The target was phosphofructokinase from Pleomorphomonadaceae.

Target sequence: MKPIVTLTLNPSIDDTAEAEVVKHTHKIRITNEQHDPGGGGINVTRVIQELGGSSIALYMSGGTTGQMFDELLAARNIPRRRIPIAQSTRVAHLVYERSTGLEYRFIPEGPEVSEIEWKRCLYALKDLEWDWCVGSGSLPRGMPENFYVQLADLVLERGGNLVLDTSGKPLDLALERGGITLFKPSEGEFAKLVGRPLPTVDDMVPAAKELIGSGRVKMIAITMGGDGALLVTADNHLFLKAPDVEVKSASGAGDSFVGGMVYGLASGLIPEDAFRLGVASGTASVMMPGTQLCQKADVDRILEEIGAHQHNW

Starting minibinder sequence: PTVEEYLEMLKTGNFTDDEVIDLLVEISDFLEQNPDISQGILDENTRISAGTDPAKIREDYIDLLEKALQ

Computed backbone of the complex, before any changes:
Amino acid sequence: MKPIVTLTLNPSIDDTAEAEVVKHTHKIRITNEQHDPGGGGINVTRVIQELGGSSIALYMSGGTTGQMFDELLAARNIPRRRIPIAQSTRVAHLVYERSTGLEYRFIPEGPEVSEIEWKRCLYALKDLEWDWCVGSGSLPRGMPENFYVQLADLVLERGGNLVLDTSGKPLDLALERGGITLFKPSEGEFAKLVGRPLPTVDDMVPAAKELIGSGRVKMIAITMGGDGALLVTADNHLFLKAPDVEVKSASGAGDSFVGGMVYGLASGLIPEDAFRLGVASGTASVMMPGTQLCQKADVDRILEEIGAHQHNW
Amino acid sequence: PTVEEYLEMLKTGNFTDDEVIDLLVEISDFLEQNPDISQGILDENTRISAGTDPAKIREDYIDLLEKALQ
């Protein structure tokens, strides 16, 4: 099996910490500070590696913070292809307020990239061997809104499969181009894309089938947090309620779902079984604190509980 | 291509604007992937590739590749 390639175009160092009270105008003392490499495609590669698969993370990083980001990936033995950029990689700050149980998130826009810098991402993909490409996350400043259209053109020209986990105008353009293998919105993202409320699974299925029938995408996986997830293909649909687990962190659950499902599909599972693996991976991820993502042992146990066939991995 | 071949393309080639950008992307990647050739010039490669004026970038890569041949 060729490695699954993932793209993280606007990665971040995720600086997470805790405070008792977050009070404006005062010095706020934090504890339990951690630095983790952030970005949707990075997390997908981490999950595929945890599940025993092969993946390579293609990413842009620059400046002193980019060097720190690279070192965080190296420390975790994440297979990667770096595209150097001149401007500094962003740092995102997340503070958990113990007194309220609420979170504060400070998310910078990130670096601006040049035409040569972002085109090197597409050029590097031509040098790598893969059948599955995952485009995940927002585009940094300087990139064209049609970047994911250009990615789709490259993927389809070589007979590959494109998975998208993104939103906004870049997603709209990529869907208009069509030929995407898998699209994974949240419930809210899907309703926004369709342009009307979709309060039930029964409302979501016809809307998803319209996108599939038009050739925009082959299958759609809609995640609904603790309520579960919905898979829609041309032939059928499957709703899975999420198993009840103690939630320690929802961070990275969507990326873990994508990692599990894409690993399943690339391994030759039918869409329904790959989807079950995705649900199990996302569920396992919420059991872990911070940004630690899923553990294989938890994924395997949860997958057995939801009754999916377990292929020899 | 070799450093000499890239340098010749940059000095003598007739390119549309899109074609020259594609060549500059290729050269930027080539330098990153070939550390024996690029020893001591990787920071310059990153600086040049961050530019926005293709004519300036072309001239800067000519200068950089000439240095690499020394």

All structures and outcomes reported here were computed predictions, not measurements.

## Round 1

The binder was mutated from E to R at position 26, D to Y at 29 and S to A at 49. E26 and D29 had touched target Y123, and D29 formed salt bridges with target R81 and R120 near the like-charged D127. S49 had contacted target S114 and I116. The predicted effect on binding was strongly favorable, and the variant became the parent sequence.

Y29 hydrogen-bonded to target R81 and D127 and packed against Y123, A124 and D127. R26 still touched target Y123, while A49 kept the backbone hydrogen bond to target S114. A longer, polar-tipped residue at 29 may suit this partly charged patch, although no mutation was tested alone.

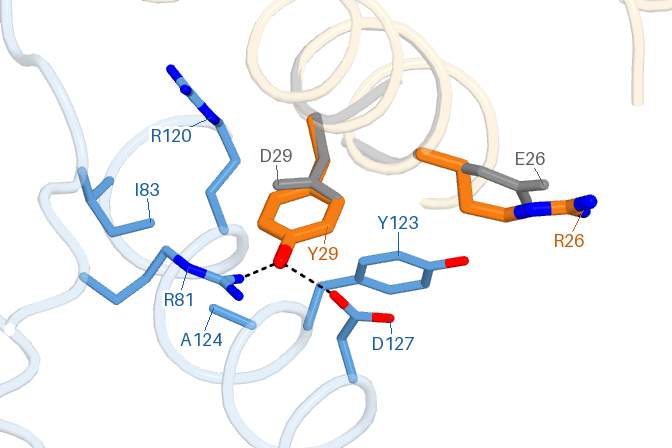
D to Y at 29 and E to R at 26 (old side chains gray, new orange), with target residues including R81, Y123 and D127 in blue. In every panel, a dashed line is a polar contact in that particular model; the discussion ignores those that don't recur across predictions.

## Round 2

The mutations were E to M at position 32, A to H at 49, A to Q at 50 and I to F at 57. On the target, E32 had touched P84, A49 S114 and I57 I116, while A50 grazed A86, S114 and E117. The variant was predicted to bind far more loosely and was dropped. It could not be placed reliably, possibly because larger side chains crowded the region around target I116.

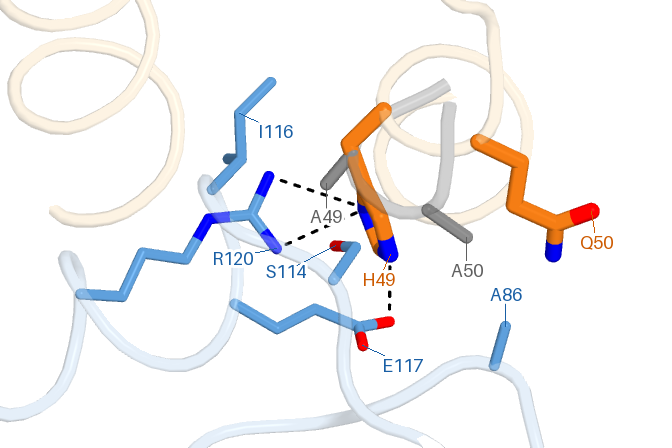
A to H at 49 and A to Q at 50, near target S114, I116 and E117.

## Round 3

T to S at position 52 and D to A at 63 replaced residues without lasting target contacts. Predicted binding improved, and both were carried forward. Neither new residue engaged the target, so the cause was unclear, although binder D22 gained a salt bridge to target K119.

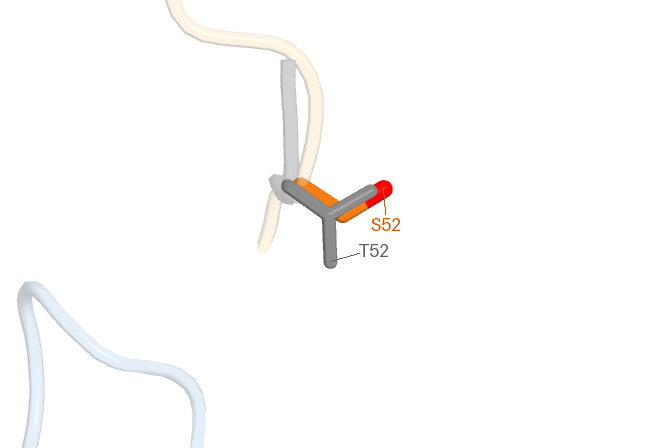
T to S at 52, with no target residue near enough to draw.

## Round 4

V to M at position 25 was paired with A to K at 50. V25 had rested against target I116, K119 and R120, whereas A50 was peripheral. The prediction was strongly unfavorable, and the parent sequence was retained. No dependable binding arrangement emerged; methionine may have been too long for the space valine occupied.

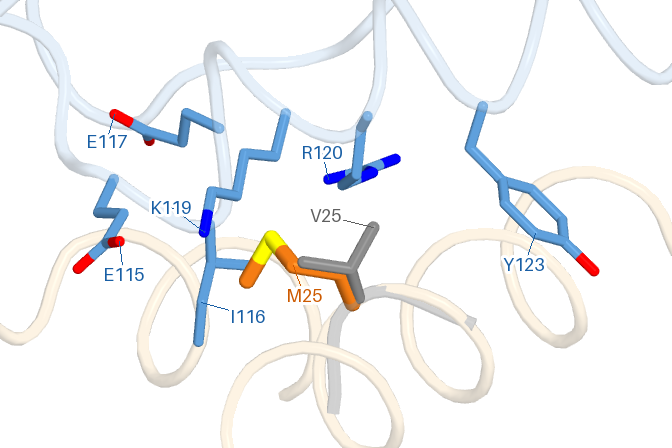
V to M at 25, overlaid on the parent's pose beside target I116, K119, R120 and Y123.

## Round 5

This round combined S to Y at position 28, Y to L at 29, E to V at 32 and I to Y at 57. S28 had hydrogen-bonded to target R120 and Y29 to target R81 and D127, while E32 and I57 touched target P84 and I116. Modelled binding became much weaker, and the variant was discarded. Its placement was uncertain, perhaps reflecting lost hydrogen bonds or added bulk.

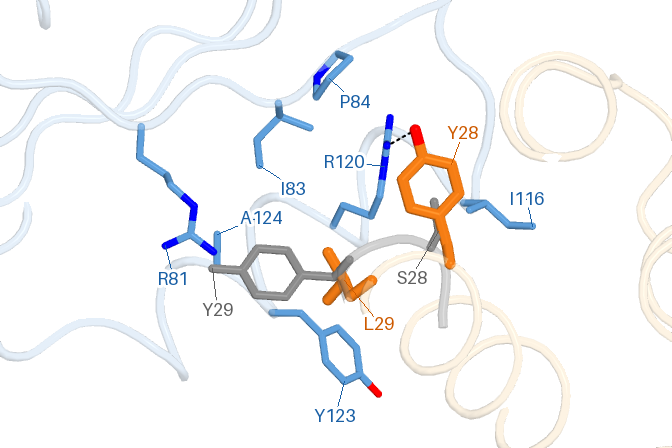
Y to L at 29 and S to Y at 28, near target R81, R120 and Y123.

## Round 6

The mutations were I to D at position 21, Q to W at 33 and G to Y at 51. I21 had packed against target E115 and I116; Q33 and G51 only brushed target R81 and S114, respectively. With these in place, the binder was expected to bind far worse, and none was kept.

W33 lay against target R81, but D21 and Y51 made no stable contact, and binder D22, L24 and T46 lost interactions. Aspartate may have been repelled by target E115.

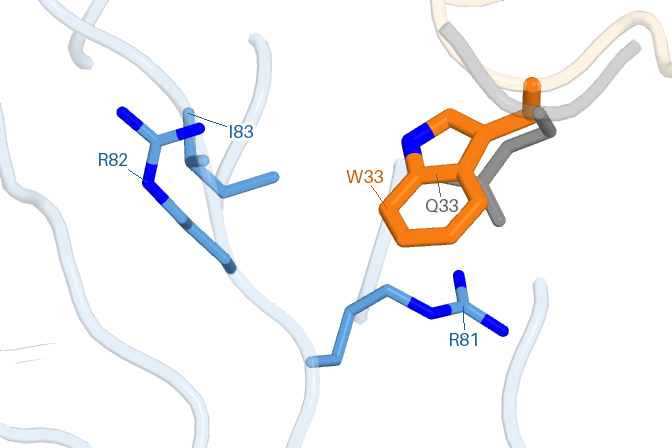
Q to W at 33, beside target R81, R82 and I83.

## Round 7

E to Q at position 19 accompanied Q to M at 33, L to K at 42 and I to L at 57. E19 and L42 had lacked steady contacts, Q33 grazed target R81, and I57 touched target I116. The computed effect was favorable, and this variant became the parent sequence.

M33 packed against target R81, L57 maintained the contact with target I116, and Q19 and K42 remained unengaged. Flexible methionine may fit along the arginine's hydrocarbon stem, but its contribution was not isolated.

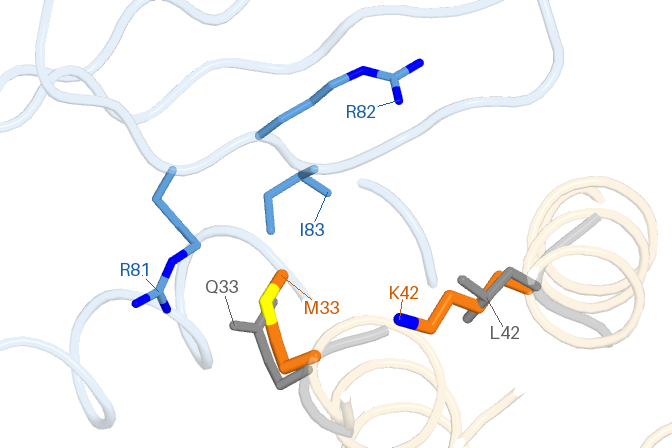
Q to M at 33 and L to K at 42, shown with target R81, R82 and I83.

## Round 8

I to H at position 21, R to V at 26 and L to Y at 57 replaced residues touching target E115, Y123 and I116, respectively. The variant was predicted to bind much more loosely and was set aside.

Those contacts persisted and others appeared, including H21 with target K119. However, binder D22 lost its salt bridge, and L24 and T46 lost packing against target I116 and P84. The new rings may have displaced their neighbors.

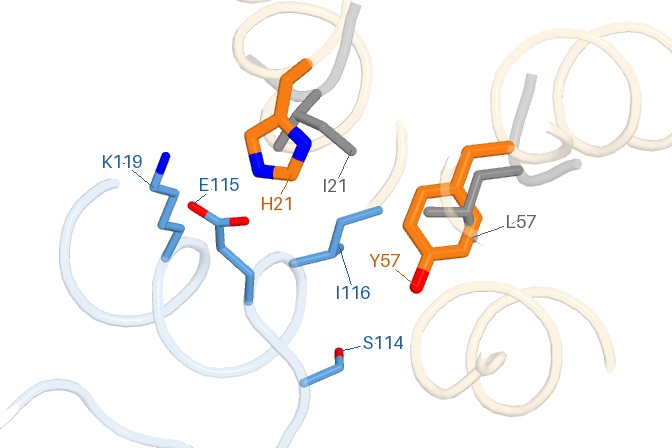
I to H at 21 and L to Y at 57, near target E115, I116 and K119.

## Round 9

L to P at position 24 and E to D at 32 altered residues lying against target I116 and P84. Expected binding was far worse, so the parent sequence stood. No reliable complex was obtained, plausibly because proline disrupted binder helix 2, which supplied most of the interface.

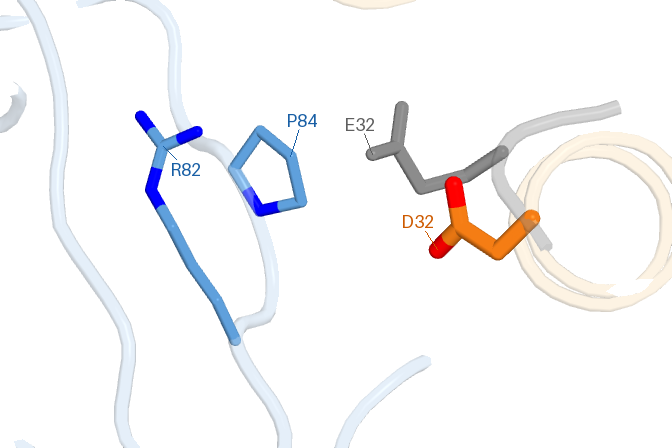
E to D at 32, overlaid on the parent's pose beside target R82 and P84.

## Round 10

The mutations were I to M at position 21, Y to S at 29 and E to L at 32. I21 and E32 had touched target E115 and P84, while Y29 spanned target R81, I83, Y123, A124 and D127. The prediction was unfavorable, and the variant was dropped.

M21 and L32 preserved their contacts, and M21 added target I116, but S29 reached only target Y123. Binder L24, V25 and M33 also lost packing. Serine was probably too short to replace tyrosine.

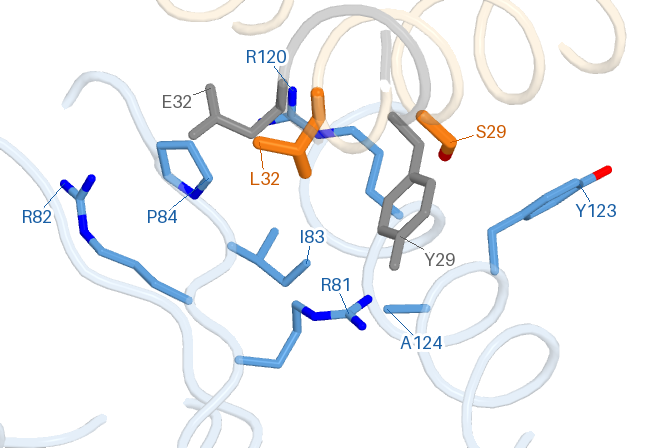
Y to S at 29 and E to L at 32, near target R81, P84 and Y123.

## Round 11

This round combined R to K at position 26, Y to E at 29 and A to S at 49. R26 had touched target Y123, Y29 hydrogen-bonded to target R81 and D127, and A49 contacted target S114 and I116. The variant was predicted to bind about as before, and the parent sequence was kept.

K26 and S49 retained the earlier contacts. E29 formed salt bridges with target R81 and R120, which may have offset the lost ring and the nearby negative charge of target D127.

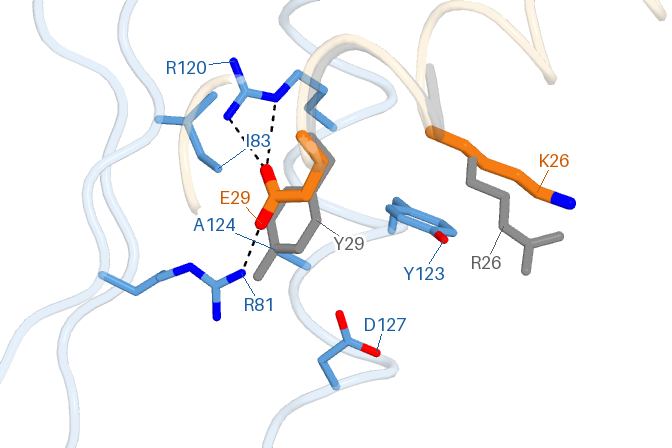
Y to E at 29 and R to K at 26, near target R81, R120, Y123 and D127.

## Round 12

R to K at position 26 and A to S at 49 were repeated with S to T at 28, where serine had hydrogen-bonded to target R120. Modelled binding was essentially unchanged, and the variant was not adopted. T28 traded that bond for packing against target I116 and R120, while S49 no longer touched I116. These positions apparently tolerated conservative changes.

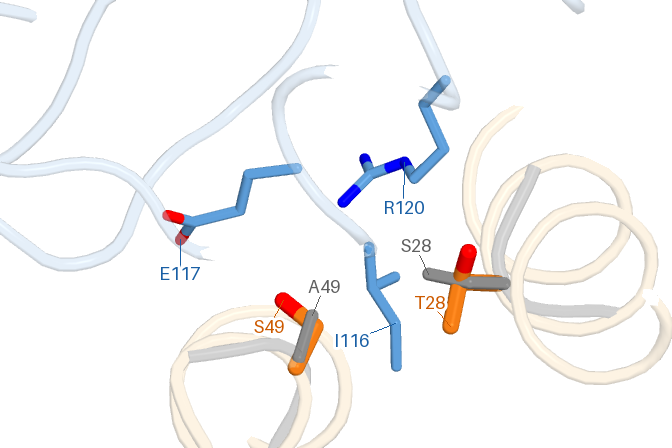
A to S at 49 and S to T at 28, near target I116, E117 and R120.

## Round 13

N to D at position 45 was paired with T to I at 46. N45 had skimmed target R120, and T46 rested on target P84 and I85. The computed effect was strongly unfavorable, and neither was kept. The binder had no trustworthy placement, so contacts could not explain the result.

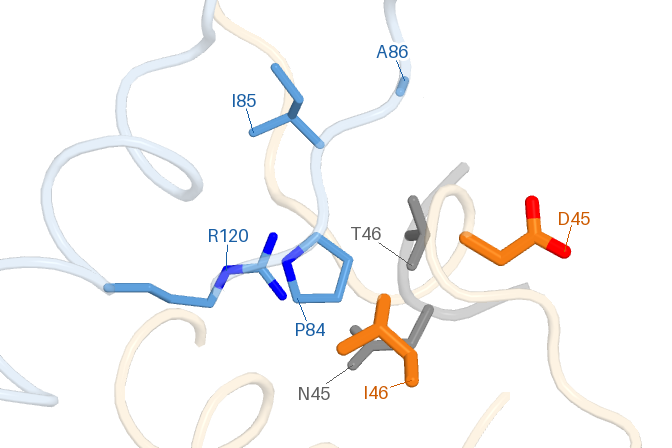
T to I at 46 and N to D at 45, overlaid on the parent's pose near target P84, I85 and R120.

## Round 14

The mutations were V to F at position 25, R to L at 26 and A to V at 49. V25 had sat among target I116, K119, R120 and Y123; R26 touched target Y123, and A49 target S114 and I116. Predicted binding became far looser, and the parent sequence remained. No convincing complex emerged, consistent with limited room at positions 25 and 49.

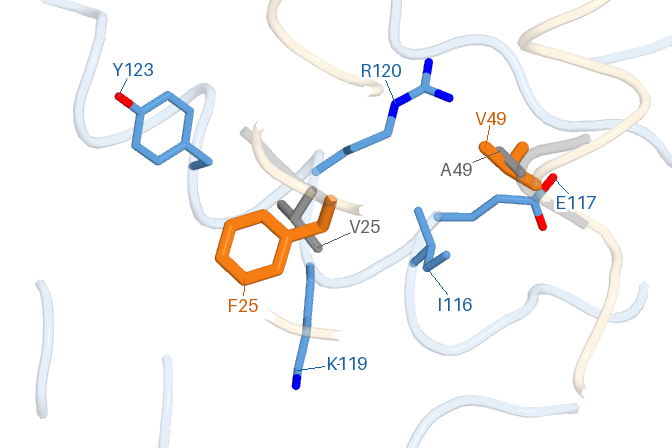
V to F at 25 and A to V at 49, near target I116, R120 and Y123.

## Round 15

I to K at position 21 accompanied L to F at 24 and A to L at 49. I21 had touched target E115, and both L24 and A49 lay against target I116. The variant was expected to bind much worse and was discarded.

K21 formed a salt bridge with target E115, F24 retained its packing, and L49 additionally reached target E117 and R120. Yet binder D22, S28 and L57 lost their interactions, suggesting that added bulk shifted the interface.

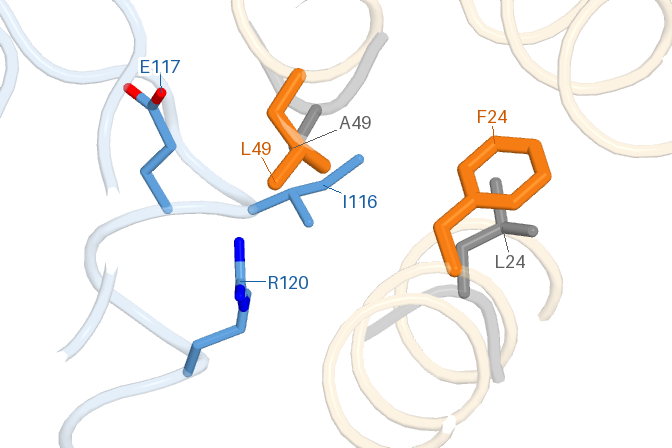
A to L at 49 and L to F at 24, near target I116, E117 and R120.

## Round 16

This round combined V to T at position 25, Y to L at 29, E to N at 32 and Y to F at 61. V25's contacts had included target I116, which Y61 grazed; Y29 bonded to target R81 and D127, and E32 touched target P84. The predicted effect was unfavorable, and the parent sequence was retained.

T25 lost target I116, and L29 packed without hydrogen bonds, while N32 and F61 behaved like their predecessors. These losses probably outweighed a new hydrogen bond from binder D22 to target Y123.

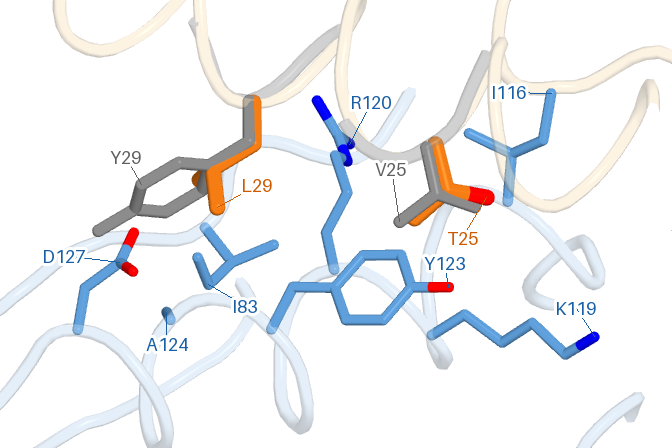
Y to L at 29 and V to T at 25, near target I116, R120, Y123 and D127.

## Round 17

V to Q at position 25 and Y to V at 29 replaced residues that together covered the target helix from I116 to D127. The variant was modelled to bind far more weakly and was dropped. It could not be positioned with confidence. Glutamine may have been too large and polar at 25, and valine's side chain could not supply tyrosine's hydrogen bonds.

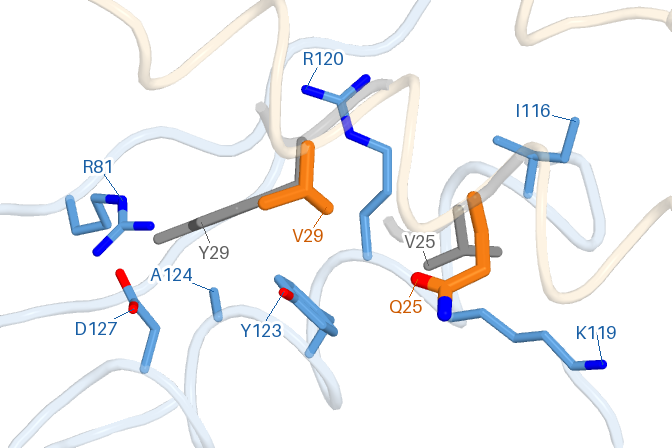
Y to V at 29 and V to Q at 25, near target R81, I116, Y123 and D127.

## Best design and target preferences

The best design carried the mutations from rounds 1, 3 and 7. Its interface was modelled with confidence, and its predicted binding far exceeded that of the starting binder.

Final sequence: PTVEEYLEMLKTGNFTDDQVIDLLVRISYFLEMNPDISQGIKDENTRIAAGSDPAKLREDYIALLEKALQ

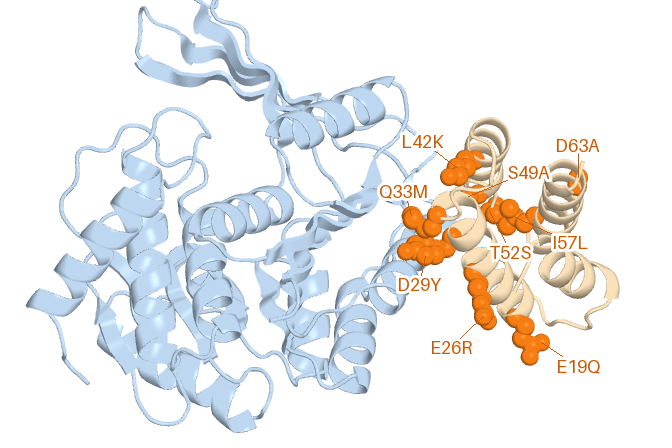
The final complex, with the target pale blue, the binder pale orange and side chains differing from the start as orange spheres.

The predictions favored compact nonpolar packing around target I116, supplied by binder L24, V25, A49 and L57, with serine tolerated at 49. At binder position 29 they favored a long side chain with a polar end reaching target R81: tyrosine, or glutamate in one comparable variant. Supporting binder residues were I21 against target E115, acidic D22 against K119, arginine or lysine at 26 against Y123, serine or threonine at 28 against R120, M33 against R81, and E32 and T46 against P84.

The predictions disfavored variants with larger or polar residues at 25, bulky residues at 49, aromatic rings at 24 or 57, short or purely aliphatic residues at 29, aspartate at 21, or proline within helix 2. Because every round combined mutations, these individual preferences remained inferences.